# A nanobody against a putative metallophosphoesterase from Leptospirillum

A pocket lined with histidines and aspartates is chemically awkward to bind: any side chain entering it must compensate for the water it displaces from polar and charged groups. This site on a putative metallophosphoesterase from Leptospirillum posed that problem, with a glycine-rich loop and scattered hydrophobic side chains around its edge.

Target sequence: MKIQYASDLHTEFDFRPIRKNDLVGDVMVLAGDIAGSTTGLRSYLKALSGRIPLIVILGNHEFYGYELARGRNQYRDAISRDKDPYLHFLDDDEVILGGVRFLGSTLWSDFKNQTQGEAAQAGYDYDGGLLDFRKILKSEGTPIRWQDVLERYQESLHWLTSRLSEEFSGPTVVITHHAPSFLSDAPEFSGSPISGAFSSDLEDVIERFSPDLWIHGHHHSSSDYRIGKTRILCNPFGYHGLETNVDWDPRCLVEIP

Starting nanobody: DVQLVESGGGSVQAGGSLRLSCAASGKTSSIVVMGWFRQAPGKEREGVAAGIRSNGRTYYADSVKGRFTVSLDNAENTVYLQMNSLKPEDTALYYCAALAAYSDYYLIPEDYDYWGQGTQVTVSS

The two are predicted to dock like this:
Amino acid sequence: MKIQYASDLHTEFDFRPIRKNDLVGDVMVLAGDIAGSTTGLRSYLKALSGRIPLIVILGNHEFYGYELARGRNQYRDAISRDKDPYLHFLDDDEVILGGVRFLGSTLWSDFKNQTQGEAAQAGYDYDGGLLDFRKILKSEGTPIRWQDVLERYQESLHWLTSRLSEEFSGPTVVITHHAPSFLSDAPEFSGSPISGAFSSDLEDVIERFSPDLWIHGHHHSSSDYRIGKTRILCNPFGYHGLETNVDWDPRCLVEIP
Amino acid sequence: DVQLVESGGGSVQAGGSLRLSCAASGKTSSIVVMGWFRQAPGKEREGVAAGIRSNGRTYYADSVKGRFTVSLDNAENTVYLQMNSLKPEDTALYYCAALAAYSDYYLIPEDYDYWGQGTQVTVSS
């Protein structure tokens, strides 16, 4: 099976880095930050659909202007409306295609074992925190706190490890938005006080369960490395005309048996 | 409670250079990023360049890479934009802006908290 993968397309900036003619794999994996709204994501996926299966997860930017809990259902409802057999929306969920098990989750992060939560939020108000804590809501008009994200991470990690512990006779591919290792961090981000907002340290989980592939997004640089038997992959685009990945490949493929 | 004052705008021939500066005052300890934006007549405001105060990392729009350089003086709470090899299409009102947060991307005008009044740059052919 040839798996095509990408993330961080940010099509809300009126540019589509992957079009239907760019689909050269047997399946397309979209690892979050694809669009900026339910309407935008549905529209893009409809234009891309019809050639090969599409597997989609949400990134953090899909939640801008949404409640963390309700937004998941709003996206699921918007994507499921057309009942398109090519579309596979995964939100702590799985699909088996061509004998391959795909496990999909935004995952989020634990803020480097809870050591960077306050830095990511900047204490109080908007002083030095991440825009996520201004733009993503917990409830009507109330922004999320880093502990709300941590709770989502803990729920997702529990689900993921539960699914990985079940034997499967074929290959397993894990798809997350946030990175499963700090090895995905670009060297210039070393020592960042907020690196734990982008990555977590799941190397023990990876070595224990040994999925064949782990595909992620959220970073703005490409990754292709191994932890034990598992290959860790990222192919992000970025923002058209602003900040784009120098190694971006609209036809990036990985092959598994 | 952050005020931004731009200076250094003016008129120059194509191929020339200008240096813009922007001084921040007020609650400047809250500023994470300082950046430059521009707006040509009849167009939307667009990102030009930005710098993160804590680590000095810089970001540039593709249209200005290699010609413009952003730099920060944290002691003076000042950001500079060195503009070389200027073209007529660089003609715009240039704004200094400040962001009191970390983001995934720093050239998005809607994310910025504080804005200067702008300084005009005009490049003649």

Residues are numbered sequentially along each chain, without an antibody numbering scheme. All structures were predicted and all outcomes computed from their interfaces, so nothing here was measured.

The starting nanobody engaged mainly through CDR3. Its Tyr102 paired backbone to backbone with target Gly129 and Leu131, its Asp104 reached target His61, and its Tyr105 lay against target His220 and Tyr239. Each step was compared with the reference, meaning the best design up to that point.

1. The CDR2 substitution p.Arg57Ile was predicted to strengthen binding. Arginine had rested against target Glu188 and Phe189 and formed a salt bridge with the glutamate; isoleucine kept both packing contacts without the charge pair. Backbone hydrogen bonds also appeared from binder Asp62 to target Gly241 and from binder Tyr106 to target Glu243. The salt bridge was evidently dispensable, and the gain may have come from nonpolar packing or a small resettling of the nanobody. This variant became the reference.

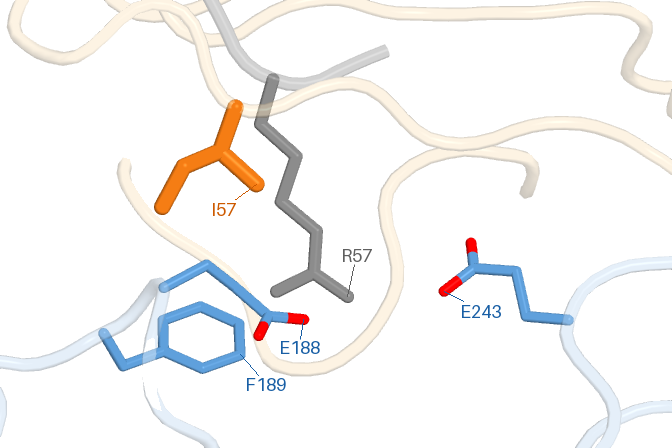
Binder p.Arg57Ile near target Glu188, Phe189 and Glu243, with the old side chain gray, the new one orange and target residues blue. Each close-up shows one of several predicted models, with close polar atoms joined by dashes; the text goes by what most predictions agree on, which may be fewer bonds.

2. In CDR3, p.Ser103Tyr was predicted to be severely damaging. Serine had sat against target Leu131, whereas the tyrosine variant could not be placed reliably on the target. A shortage of room for the ring was a plausible cause, although there were no trustworthy contacts to confirm it. Serine stayed.

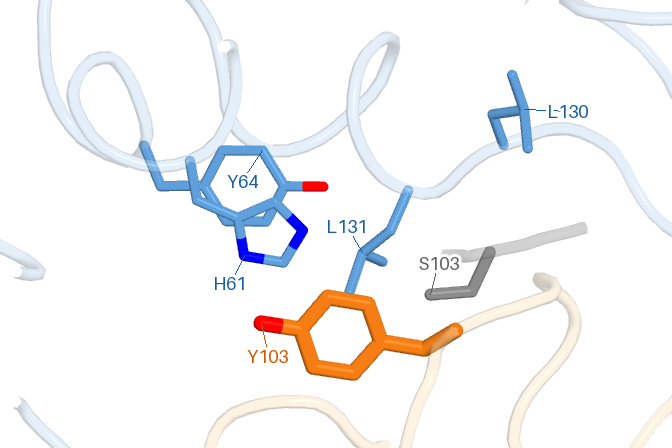
Binder p.Ser103Tyr with target His61, Tyr64, Leu130 and Leu131.

3. At the same position, p.Ser103Ala gave a better predicted binder. Alanine preserved the contact with target Leu131, although neighboring binder Ala101 lost its own packing on that residue. Removing a hydroxyl beside a leucine probably improved the hydrophobic match while keeping the side chain small. Ala103 joined Ile57 in the reference.

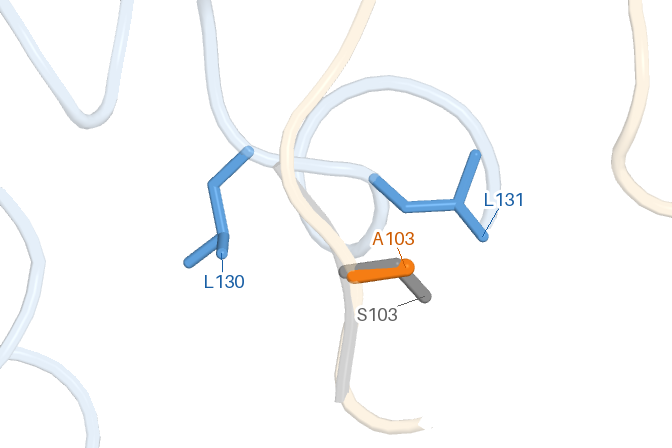
Binder p.Ser103Ala beside target Leu130 and Leu131.

4. The CDR3 substitution p.Tyr102Gly was computed to be highly unfavorable. Tyrosine had packed against target Gly128 and Ile194 while its backbone bonded to target Gly129 and Leu131. With glycine, no dependable binding arrangement emerged. Glycine can make the same backbone bonds, so the likelier costs were lost ring packing and a more flexible loop. The substitution was dropped.

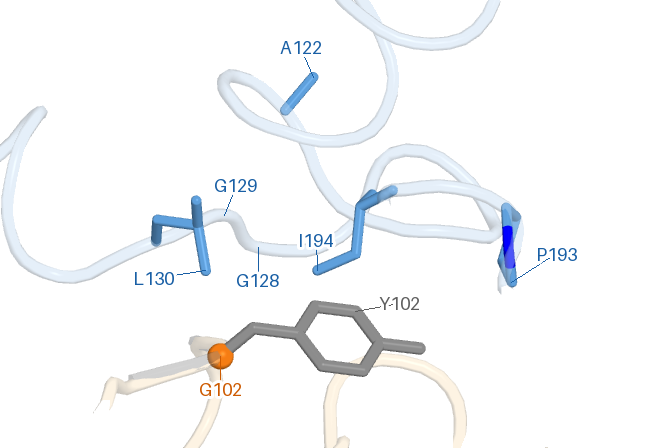
Binder p.Tyr102Gly among target Gly128, Gly129, Leu130, Pro193 and Ile194.

5. Further along CDR3, p.Leu107Tyr was predicted to weaken binding. Leucine had both packed against target Glu243 and made a backbone hydrogen bond with it. Tyrosine touched target Leu242 as well as Glu243, but that bond disappeared, as did the one from binder Tyr106. A new backbone bond between binder Asp62 and target Leu242 apparently did not compensate, and leucine was retained.

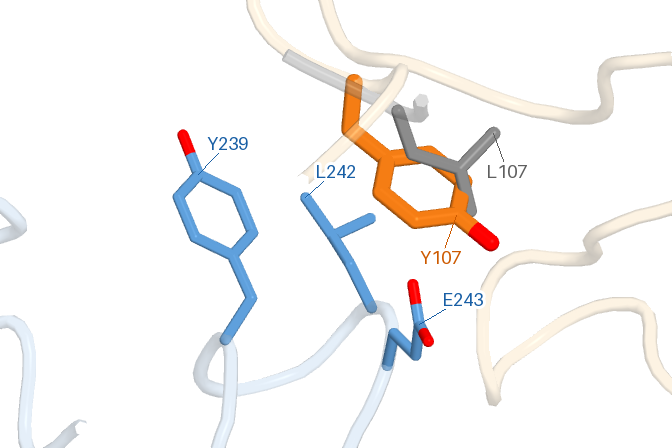
Binder p.Leu107Tyr with target Tyr239, Leu242 and Glu243.

6. With p.Leu107Phe, the nanobody was also a poorer predicted binder. Phenylalanine lay on target Leu242 and gave up the Glu243 contacts, while binder Tyr105 gained Leu242 at the expense of target His10, His220 and Gly238. Both aromatic replacements had thus cost this position its backbone bond, suggesting that a ring disturbed the seating of the loop. The reference was unchanged.

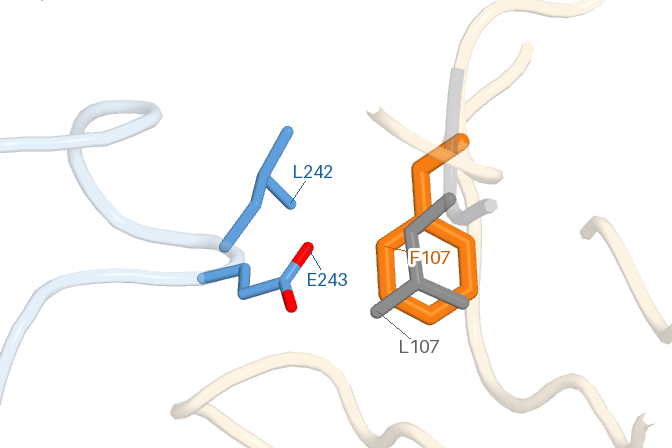
Binder p.Leu107Phe beside target Leu242 and Glu243.

7. In CDR1, p.Val32Ser was predicted to be tolerated, with no real gain or loss. Valine had leaned on target Gly128, which serine only grazed. That small contact seemed to contribute little, and the reference kept valine.

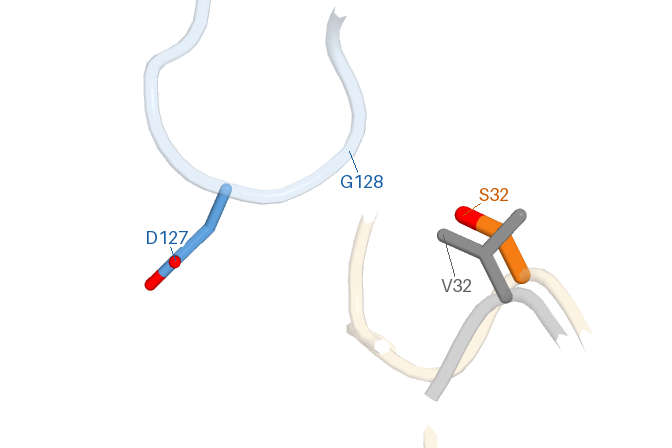
Binder p.Val32Ser near target Asp127 and Gly128.

8. The CDR3 substitution p.Ala101Gln was predicted to weaken binding greatly. Alanine had been in marginal contact with target Gly129, Leu130, Leu131 and Arg134, and the glutamine variant yielded no credible complex. Those light contacts may have marked a confined space, unable to take a longer polar side chain. Alanine remained.

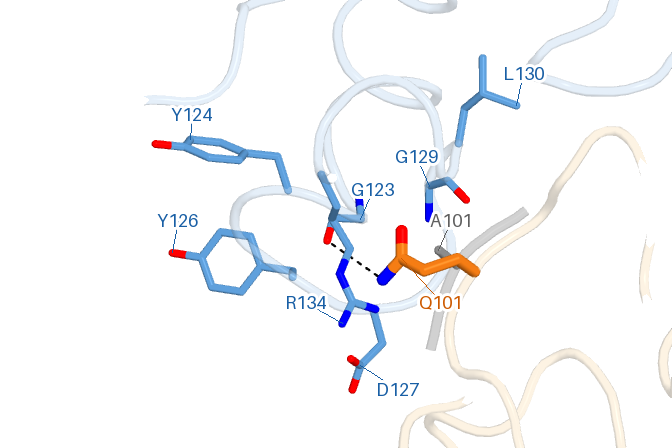
Binder p.Ala101Gln with target Tyr126, Asp127, Gly129, Leu130 and Arg134.

9. Near the start of CDR3, p.Leu99Trp produced a far poorer predicted binder. Leucine had only brushed target Arg134, yet with tryptophan the nanobody's position became uncertain. So slight a contact did not explain the loss; the bulky indole may instead have distorted the base of the loop. The variant was set aside.

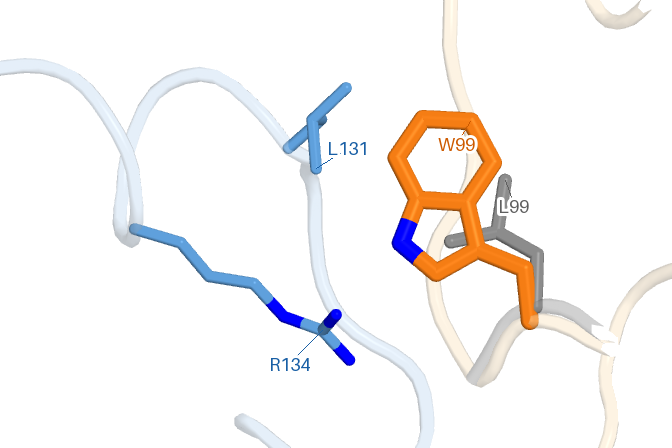
Binder p.Leu99Trp, overlaid on the earlier design's pose, with target Leu131 and Arg134.

10. Together, the CDR3 substitutions p.Tyr102Phe and p.Tyr106Asp were computed to be strongly unfavorable. In the reference, binder Tyr102 had engaged the target's glycine-rich loop and Ile194, and binder Tyr106 had made a backbone hydrogen bond with target Glu243. The double variant had no reliable placement. It had lost a hydroxyl at one position and traded a ring for a negative charge at the other, and either or both could have been responsible. Neither was kept.

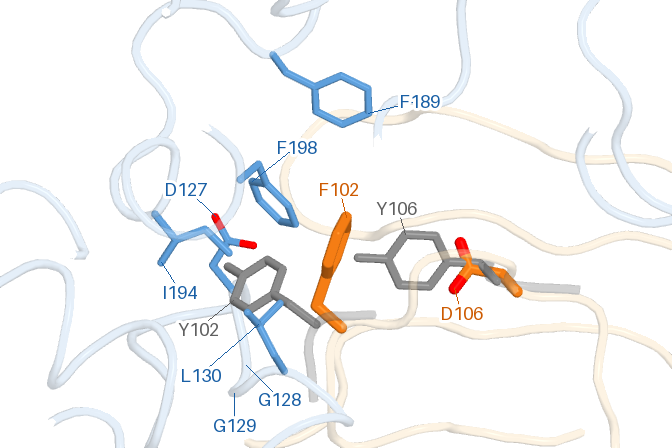
Binder p.Tyr102Phe and p.Tyr106Asp with target Gly128, Gly129, Phe189, Ile194 and Phe198.

11. In the middle of CDR3, p.Asp104Leu left predicted binding essentially unchanged. Aspartate had hydrogen-bonded to target Asn60 and His61, but close to the like charges of target Asp33 and Asp132. Leucine instead packed against target Phe198, His218, His219 and His220, keeping the backbone bond to His220, while binder Tyr105 lost contact with target His10. Added packing and relief of repulsion probably offset the missing hydrogen bonds. Aspartate stayed in the reference.

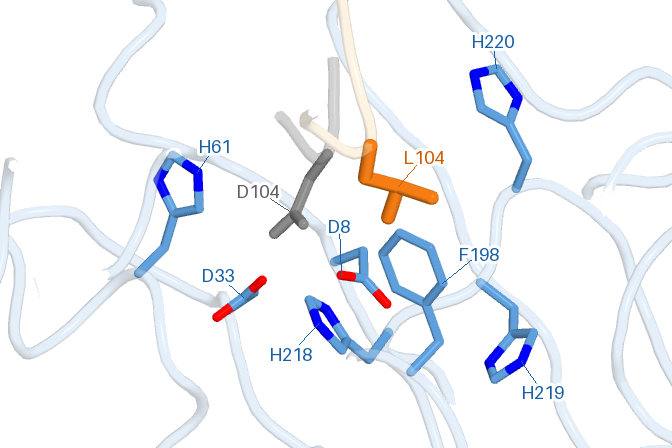
Binder p.Asp104Leu among target Asp33, His61, Phe198, His218, His219 and His220.

12. Next door, p.Tyr105Trp was computed to be neutral. Tryptophan reproduced tyrosine's packing with target His10, His220, Gly238, Tyr239 and Glu243 and added a hydrogen bond to His10. Binder Ala100 also gained contacts with target Tyr126 and Gly128, as did binder Ala101 with target Leu131. There appeared to be room for a larger ring, but the extra contacts brought no net benefit, and tryptophan was not adopted.

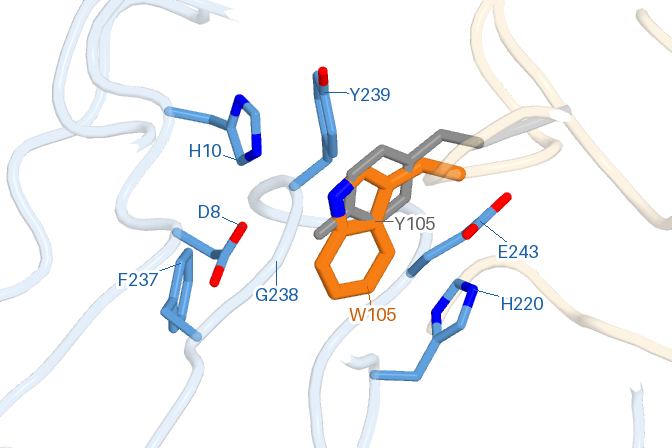
Binder p.Tyr105Trp with target His10, His220, Gly238, Tyr239 and Glu243.

13. Combining p.Tyr102Gly with p.Glu110Leu, both in CDR3, was predicted to be damaging. Glycine kept the backbone bonds to target Gly129 and Leu131 but lost the packing on Gly128 and Ile194. Leucine, like glutamate before it, scarcely reached target Lys135. Binder Ala100 lost its bond to target Arg134, while binder Arg53 and Ala101 gained packing on target Tyr126 and Leu131, respectively. The missing ring was again a likely cost, though the contacts did not explain why adding Leu110 made the loss milder than in step 4. The pair was discarded.

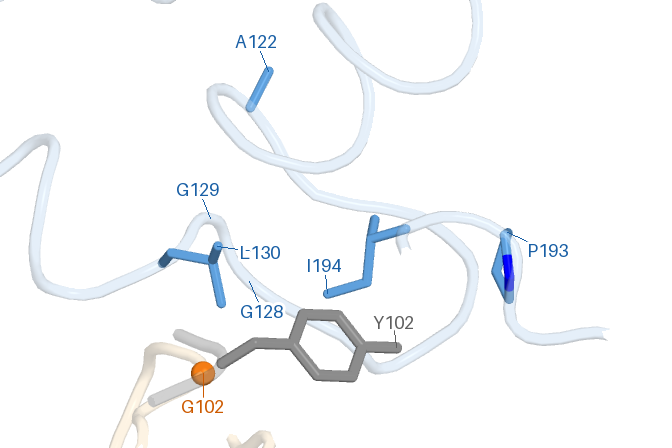
Binder p.Tyr102Gly with target Ala122, Gly128, Gly129, Pro193 and Ile194.

14. The CDR3 substitution p.Leu99His made a poorer predicted binder. Histidine lightly touched target Leu131 in addition to Arg134. Binder Ala100 and Asp113 gained packing on target Tyr126, and Ala100 bonded to the backbone of target Gly128. These gains did not account for the decline. Taken with step 9, it hinted that leucine supported the loop's shape better than either ring, and leucine was kept.

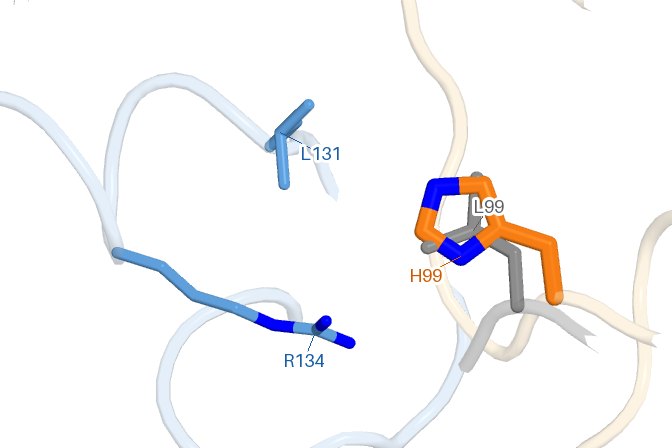
Binder p.Leu99His beside target Leu131 and Arg134.

15. The pairing of p.Ser30Thr in CDR1 with p.Tyr105Arg in CDR3 was predicted to be advantageous. Threonine packed against target Asp127, which serine had hardly reached. Arginine retained tyrosine's contact with target Tyr239, gave up the others, and both packed against and hydrogen-bonded to target His61. Binder Asp104 gained packing on target Phe198 and His218, and binder Glu110 a backbone bond to target Lys135, while binder Ile108 lost contact with Tyr239. A positive charge may have suited this acidic pocket, but neither substitution was tested alone, so the credit belonged to the pair. Both entered the reference.

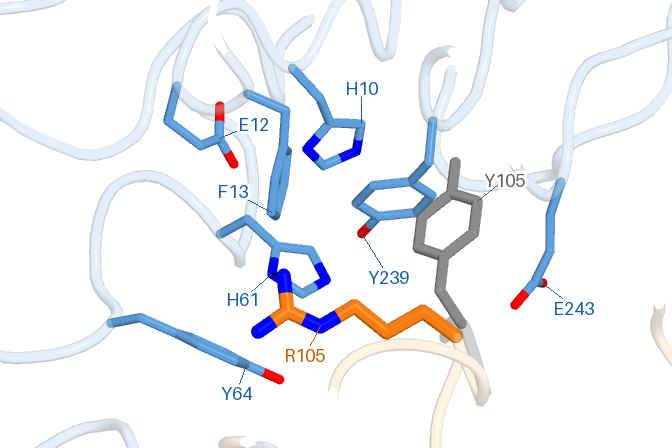
Binder p.Tyr105Arg among target His10, Glu12, His61, Tyr239 and Glu243.

16. Within CDR3, p.Ala103Tyr was predicted to weaken binding sharply. Where alanine had packed only on target Leu131, tyrosine also reached target His61 and Tyr64, hydrogen-bonding to the latter. Other contacts were gained nearby, but binder Asp104 lost its bond to target Asn60, and binder Asp62 its bond to target Gly241. Consistent with step 2, the ring seemed to fit only by displacing its surroundings. Alanine was retained.

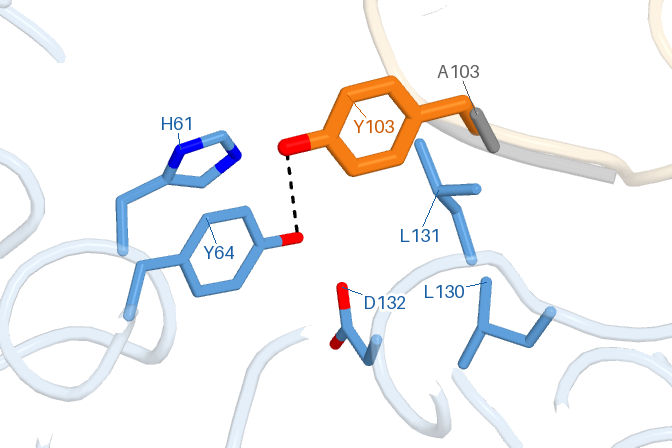
Binder p.Ala103Tyr with target His61, Tyr64, Leu130, Leu131 and Asp132.

17. The neighboring substitution p.Asp104Tyr was computed to be very unfavorable. Tyrosine kept the contacts with target Phe198, His218 and His220, added packing on target Leu130 and Asp132, and hydrogen-bonded to Asp132. However, aspartate's bonds to target Asn60 and His61 were gone, as was the bond from binder Arg105 to His61. Since leucine had been tolerated without aspartate's side-chain bonds, albeit in an earlier reference, the long rigid ring and its effect on Arg105 were the likelier problem. It was not carried forward.

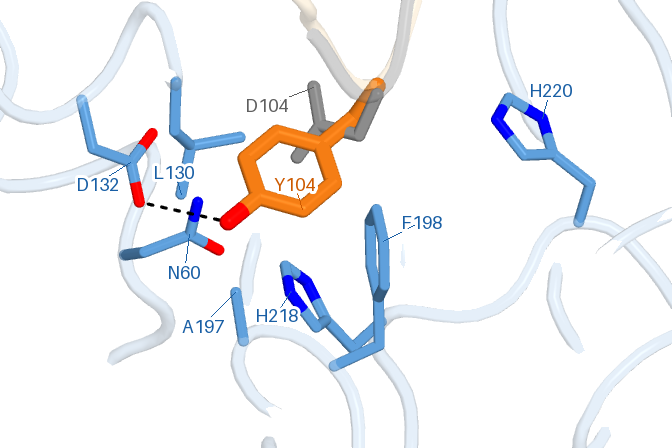
Binder p.Asp104Tyr among target Asn60, Leu130, Asp132, Phe198, His218 and His220.

The best design overall came from step 15 and carried p.Ser30Thr, p.Arg57Ile, p.Ser103Ala and p.Tyr105Arg. It was a far better predicted binder than the starting nanobody, with an interface modelled at moderate confidence.

Final nanobody: DVQLVESGGGSVQAGGSLRLSCAASGKTSTIVVMGWFRQAPGKEREGVAAGIRSNGITYYADSVKGRFTVSLDNAENTVYLQMNSLKPEDTALYYCAALAAYADRYLIPEDYDYWGQGTQVTVSS

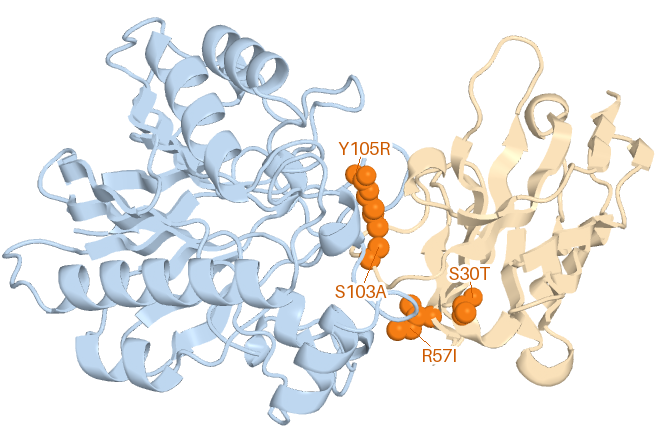
The whole final complex, with the target pale blue, the binder pale orange and side chains that differ from the start as orange spheres.

For this target, the predictions favored a CDR3 held by backbone hydrogen bonds on either side of the residues entering the pocket. Binder Ala100 and Tyr102 bonded to the target stretch from Gly129 to Arg134, and binder Tyr106 and Leu107 to target Glu243. Around this core, binder Ile108 rested on target Phe13, framework Asp62 bonded to target Gly241, and binder Asp111 and Asp113 formed salt bridges with target Lys135 and Arg134, respectively.

Within the binder's loop, the preferred side chains were tyrosine at 102, small alanines at 101 and 103, and leucines at 99 and 107. Position 104 accepted either a hydrogen-bonding aspartate or a nonpolar leucine. Tyrosine and tryptophan were equivalent at 105, while arginine there was favored together with threonine at 30. Outside CDR3, isoleucine served better than a salt-bridging arginine at 57, and valine and serine were interchangeable at 32.

The predictions argued against glycine at 102, glutamine at 101, and the aromatic residues tried at 99, 103, 104 and 107. Several of those rings made new contacts and still weakened predicted binding, so the models appeared to favor side chains that left the loop's shape and backbone bonds intact.